Client: The target is bat Prostate and testis expressed 1, or possibly one domain of it, with this sequence: MDRSLLRGLPVLFCCFRVLSGSFLDREYADSVQCTMCHIKFPGQKCTKGRGICFATTEEACTVGTIVKSDGTPWLTFMGCLKNCANVNNIKWSIYFVNFQCCRSHHFCNEQI

The binder is a nanobody, and it starts as: EVQLVESGGGLVQAGGSLRLSCVASGITEPLLVMAWYRQPPGNERDWVATIFGDRTFYADSVKGRFTVSRDNAKNTLYLQMNSLEPEDTATYYCWDVMRNIWGQGTLVTVSS

How does it sit?

Consultant: Every structure here is predicted, and every effect on binding comes from a model's scoring of the interface, not from measurement. Numbering runs sequentially along each chain, without an antibody scheme.

The binder lies against the target's strands. Its CDR2 covers a hydrophobic patch around target Phe77, Leu81 and Phe99, CDR1 reaches target Trp92 and Tyr95, and CDR3 meets target Ile39 and Lys48. Framework residues also take part, with binder Lys63 forming a salt bridge to target Glu59.

Client: The first step is Arg55Tyr in CDR2, where the arginine lies against target Leu81 and Phe99. What happens?

Consultant: Predicted affinity falls sharply. No reliable pose emerges, so contacts cannot explain why this edit does badly on the starting design.

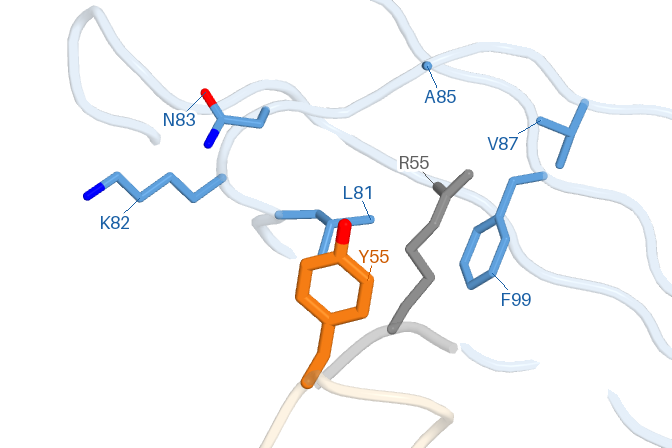
Arg55Tyr near target Leu81, Val87 and Phe99, with the old side chain gray, the new one orange and target residues blue. The close-ups each come from a single predicted structure, whose polar contacts are dashed; the text goes by what most predictions agree on, which may be fewer bonds.

Client: What about Phe57Leu? This CDR2 ring contacts target Thr62, Phe77, Cys80, Leu81 and Phe99.

Consultant: It is far inferior by the score, and its placement is uncertain. Leucine is hydrophobic too, but probably cannot cover as much surface as a flat ring.

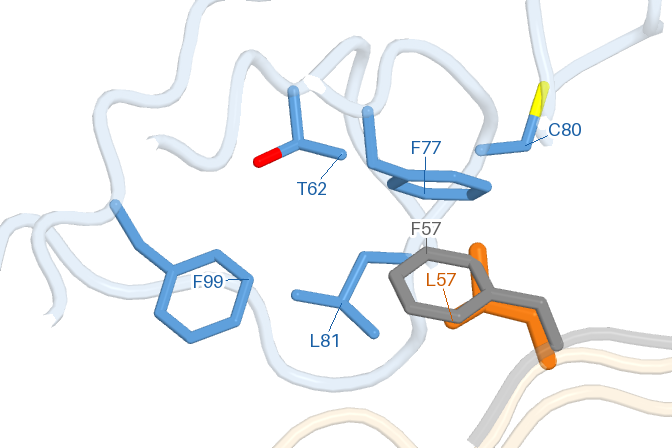
Phe57Leu beside target Thr62, Phe77 and Leu81.

Client: Next come Phe52Ile, Phe57Glu and Met98Phe. Besides Phe57's patch, these involve target Gly64, Thr65, Ile66, Phe77 and Phe99 under CDR2's Phe52, and target Ile66 and Tyr95 under CDR3's Met98.

Consultant: Predicted affinity drops steeply, with no dependable pose. Losing two rings and putting a charge on a hydrophobic patch could both hurt, but the edits cannot be separated.

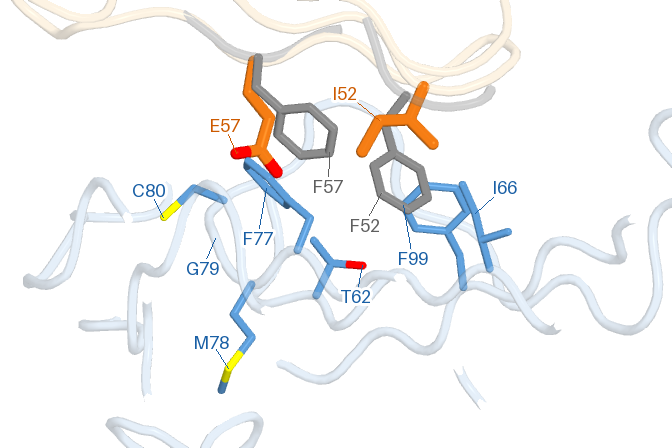
Phe52Ile and Phe57Glu overlaid on the earlier pose, near target Ile66, Phe77 and Phe99.

Client: And Leu32Phe in CDR1? The leucine nestles among target Ile66, Trp92, Tyr95 and Val97.

Consultant: Predicted affinity falls, and the model cannot place the binder confidently. A rigid ring may be the wrong shape for that space.

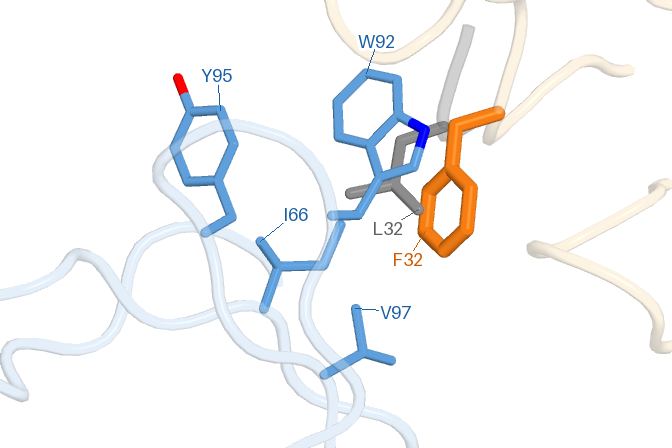
Leu32Phe among target Ile66, Trp92, Tyr95 and Val97.

Client: Suppose the same leucine, in the same cluster, changes by Leu32Glu.

Consultant: That is much inferior by the score, again without a settled pose. A carboxylate would probably give up water there with no positive partner to compensate.

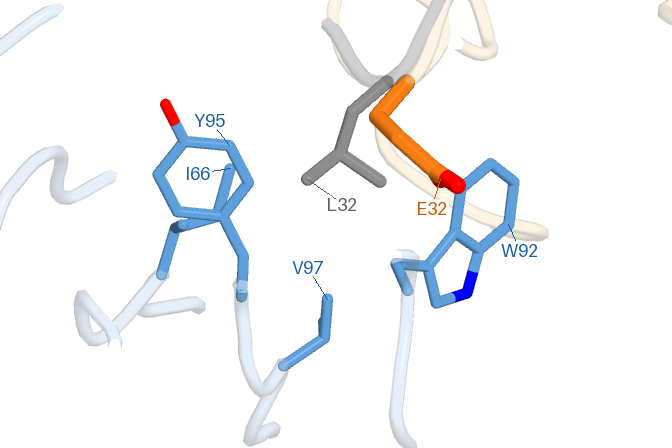
Leu32Glu overlaid on the earlier pose, near target Ile66 and Trp92.

Client: How does Arg55Ile fare, replacing the arginine against target Leu81 and Phe99?

Consultant: There is a large fall in predicted affinity. With no trustworthy pose the cause is unclear, though a short, branched side chain may lack the reach.

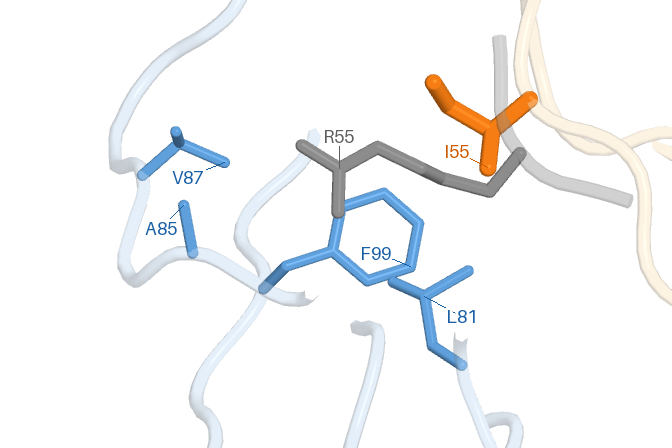
Arg55Ile near target Leu81 and Phe99.

Client: Now three CDR1 edits: Glu29Leu, Pro30Ile and Leu32His. Glu29 grazes target Ile94 and Tyr95, Pro30 rests on target Ser93, and Leu32 sits in its hydrophobic cluster.

Consultant: The variant is far inferior by the score and has no clear placement. A polar histidine in the cluster or a loop loosened by losing proline might be responsible, but neither is tested alone.

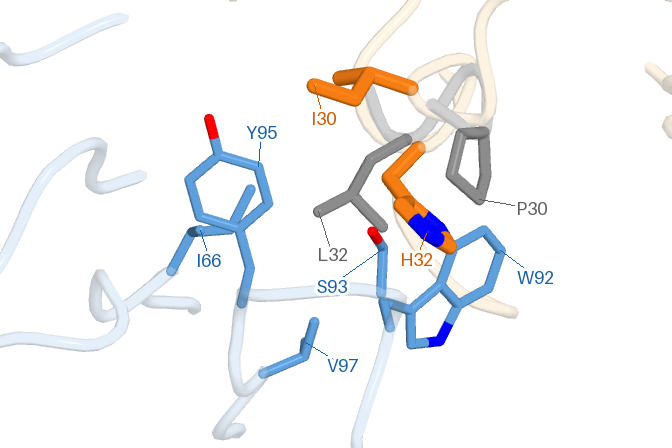
Leu32His and Pro30Ile overlaid on the earlier pose, near target Trp92, Ser93 and Tyr95.

Client: What does Phe52Leu do? That ring spans target Gly64, Thr65, Ile66, Phe77 and Phe99.

Consultant: Predicted affinity goes down, leaving the pose in doubt. Target Gly64 has no side chain, which plausibly leaves a flat floor that a ring covers better than leucine.

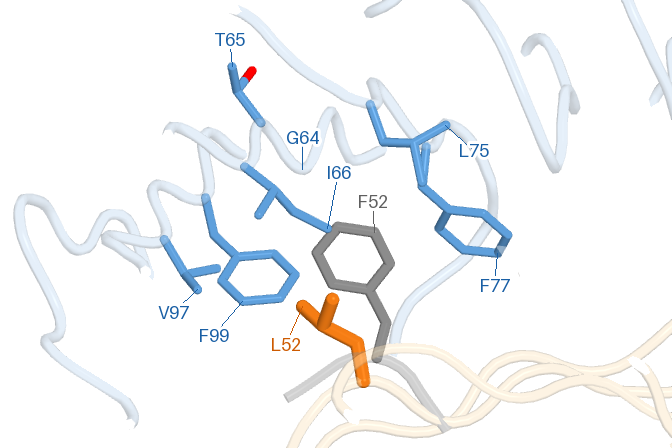
Phe52Leu near target Gly64, Ile66, Phe77 and Phe99.

Client: And Leu32Met, back among target Ile66, Trp92, Tyr95 and Val97?

Consultant: It is inferior by the score, with no firm pose. Methionine is similar in size and also hydrophobic, so leucine's branched shape seems to matter.

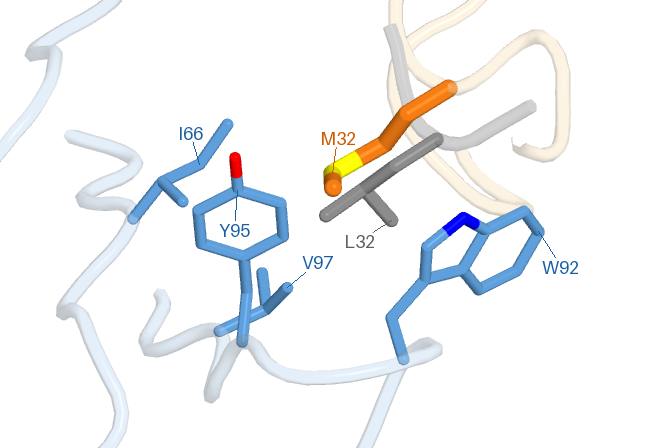
Leu32Met among target Ile66, Trp92, Tyr95 and Val97.

Client: The next step is Gly53Ala in CDR2, where the glycine only brushes target Trp92.

Consultant: Predicted affinity rises, and this becomes the working design. The alanine packs against target Trp92 and Val97, while binder Leu32 loses its contact with that valine. The methyl group probably fills a small gap and may steady the loop.

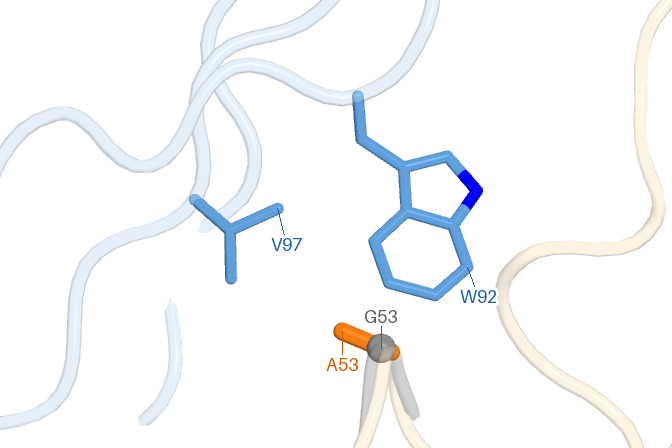
Gly53Ala beside target Trp92 and Val97.

Client: On that design, consider Leu32Gly, Phe52Tyr and Phe57Tyr. Leu32 touches target Ile66, Trp92 and Tyr95, while the two rings cover the patch around target Phe77.

Consultant: Predicted affinity falls a long way, and no convincing pose remains. Removing the leucine may leave a cavity, and the new hydroxyls may be buried without partners. Their separate effects are unknown.

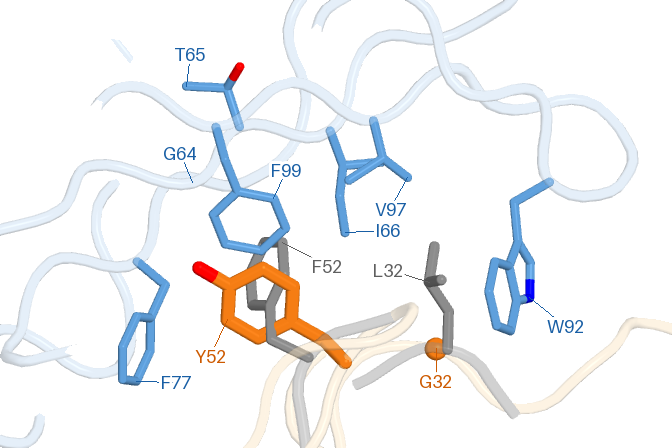
Phe52Tyr and Leu32Gly overlaid on the earlier pose, near target Ile66, Phe77 and Trp92.

Client: What about Phe57Val alone, where the ring now meets target Thr62, Phe77, Cys80 and Leu81?

Consultant: By the score it is greatly inferior, and the pose is unresolved. Like leucine, valine is presumably too small to stand in for the ring.

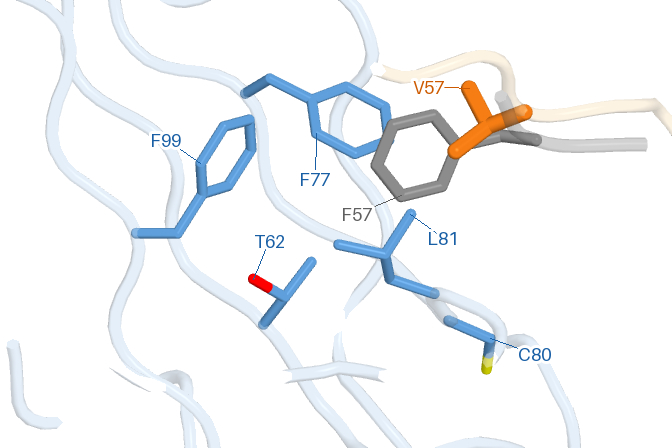
Phe57Val beside target Thr62, Phe77, Cys80 and Leu81.

Client: In CDR3, Trp95Glu replaces a tryptophan lying against target Ile39 and Lys48.

Consultant: This is superior by the score and is carried forward. The glutamate forms a salt bridge with target Lys48. Binder Trp102 loses contact with that lysine, and binder Leu32 regains target Val97. An opposite charge apparently suits the lysine better than aromatic bulk does.

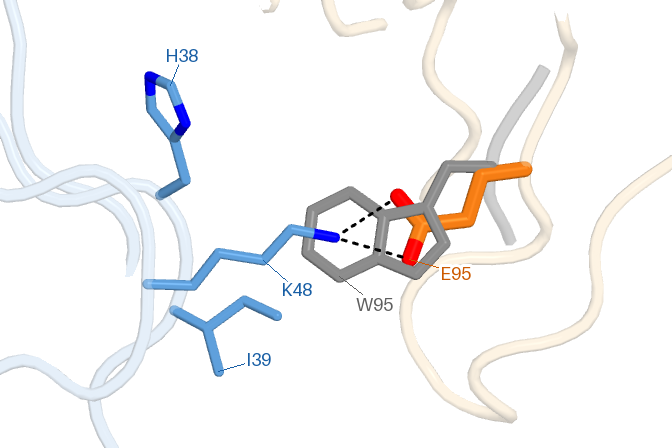
Trp95Glu near target His38, Ile39 and Lys48.

Client: Then Glu95Ser, changing the residue that pairs with target Lys48?

Consultant: Predicted affinity declines, so the glutamate stays. Serine makes no lasting contact with the target, and binder Met98 comes off target Tyr95. This suggests that the earlier gain owes something to the charge pair, beyond simply removing tryptophan.

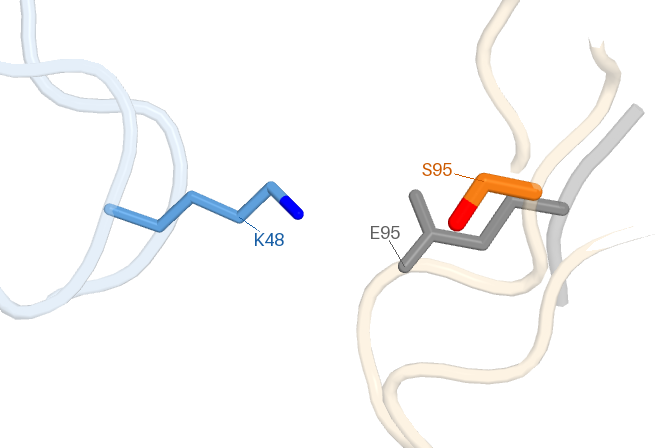
Glu95Ser with target Lys48.

Client: How about Leu31Gly in CDR1? That leucine has no consistent contact with the target.

Consultant: Predicted affinity rises, and the edit joins the working design. The glycine only skims target Trp92, but its neighbours change partners. Binder Glu29 gains a hydrogen bond to target Ser93, and the backbone of binder Pro30 gains one to target Trp92. Pro30 stops packing on target Ser93, and binder Leu32 leaves target Tyr95. Glycine's flexibility probably lets the loop settle into a shape that makes those bonds.

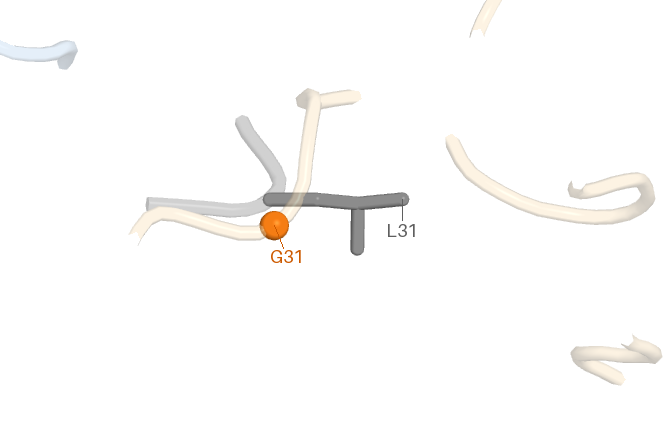
Leu31Gly, with no target residue close enough to be drawn.

Client: Now Val33Leu, Arg55Tyr and Val97Ile together. CDR1's Val33 lightly touches target Ile66, Arg55 lies against target Leu81 and Phe99, and CDR3's Val97 rests on target Ile39.

Consultant: The combination is superior by the score, and all three edits are kept. Leu33 reaches target Phe77, Tyr55 adds target Ile90 to the arginine's contacts, and Ile97 stays on target Ile39. Broader hydrophobic packing is the likely reason, though no single edit can take the credit. Arg55Tyr did badly alone on the starting design, so its effect may depend on the residues around it.

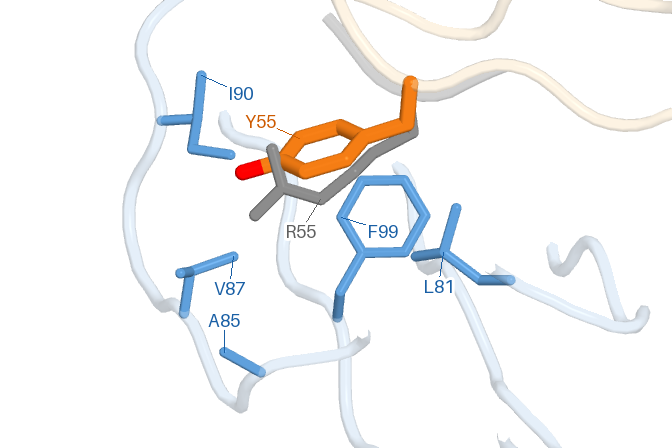
Arg55Tyr near target Leu81, Ile90 and Phe99.

Client: What of Gly31His, Phe52Leu and Ala53Trp? Gly31 skims target Trp92, Ala53 packs against it, and Phe52 covers target Gly64, Ile66, Phe77, Val97 and Phe99.

Consultant: Predicted affinity falls heavily. His31 still only skims target Trp92, Leu52 loses target Gly64 and Val97, and Trp53 spreads over target Val87, Ile90, Trp92 and Val97. Binder Pro30 trades its hydrogen bond to target Trp92 for packing, and binder Leu32 regains target Tyr95. Binder Tyr55 leaves target Ile90 and hydrogen bonds to the backbone of target Ala85.

The tryptophan may push its neighbours aside, but Phe52Leu also scored lower alone, so the blame cannot be assigned. New contacts do not guarantee a better fit.

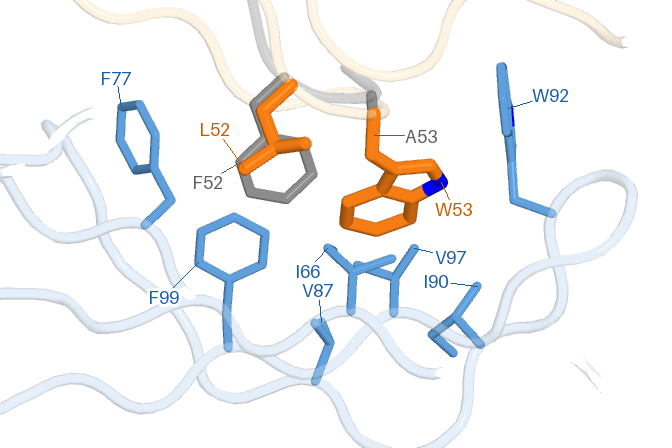
Phe52Leu and Ala53Trp near target Phe77, Ile90, Trp92 and Val97.

Client: And Ala53Pro alone, at that contact with target Trp92?

Consultant: It is far inferior by the score. Proline keeps the contact, but three others go: binder Leu33 with target Phe77, binder Phe52 with target Gly64, and binder Tyr55 with target Ile90. Binder Tyr37 and Phe57 pick up target His38 and Phe99, respectively. Proline's constrained backbone probably distorts CDR2.

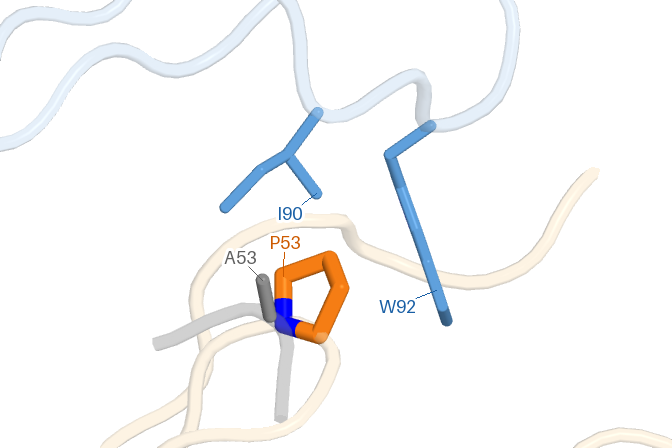
Ala53Pro beside target Ile90 and Trp92.

Client: What happens with Ile97Asn, where the isoleucine leans on target Ile39?

Consultant: Predicted affinity is essentially unchanged, and the working design keeps isoleucine. Asparagine makes only glancing contact with target Ile39 and Lys48, while binder Leu32 regains target Tyr95. Packing at this position seems to contribute little.

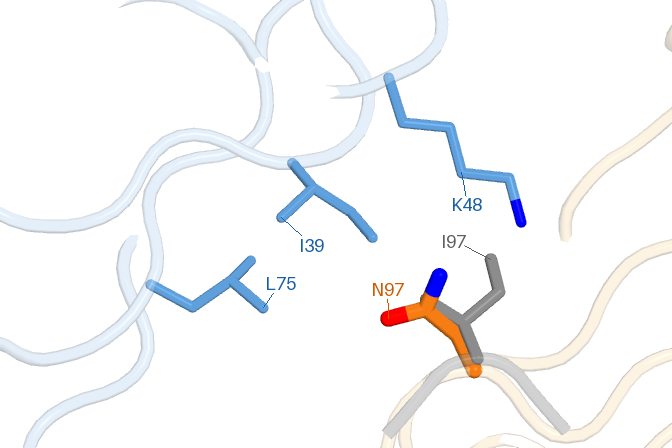
Ile97Asn near target Ile39, Lys48 and Leu75.

Client: Which design comes out best overall?

Consultant: The one carrying Leu31Gly, Val33Leu, Gly53Ala, Arg55Tyr, Trp95Glu and Val97Ile. It is far superior to the start by the score, and its interface is predicted with confidence. Its sequence is: EVQLVESGGGLVQAGGSLRLSCVASGITEPGLLMAWYRQPPGNERDWVATIFADYTFYADSVKGRFTVSRDNAKNTLYLQMNSLEPEDTATYYCEDIMRNIWGQGTLVTVSS

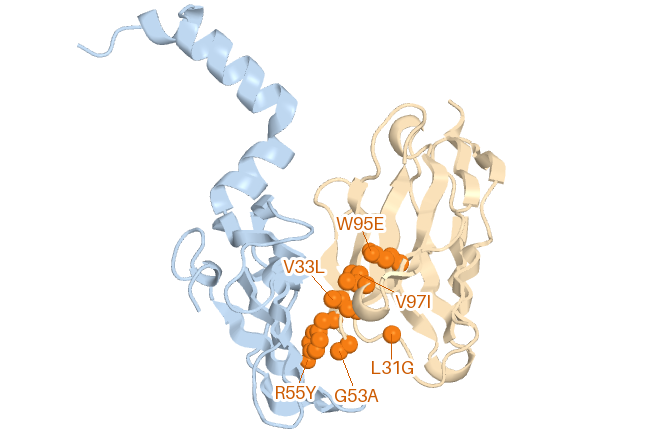
The whole final complex, with the target pale blue, the binder pale orange and the side chains that differ from the start as orange spheres.

Client: So what does this target want from a binder?

Consultant: The predictions favor a closely fitted hydrophobic core: phenylalanines at binder positions 52 and 57 over the patch around target Phe77, and leucine at 32 against target Ile66, Trp92 and Val97. Around that core, they favor a small alanine at 53 beside target Trp92, a glutamate at 95 to pair with target Lys48, and a glycine at 31, which appears to help CDR1 form hydrogen bonds. Leucine at 33 and tyrosine at 55 extend the packing, but are supported only as part of a combination. Position 97 tolerates either isoleucine or asparagine.

They disfavor smaller aliphatic side chains in place of the two phenylalanines, a change of shape or a charge at 32, proline at 53, and losing the acid at 95. Bulk at 53 is also suspect, though it appears only alongside other edits.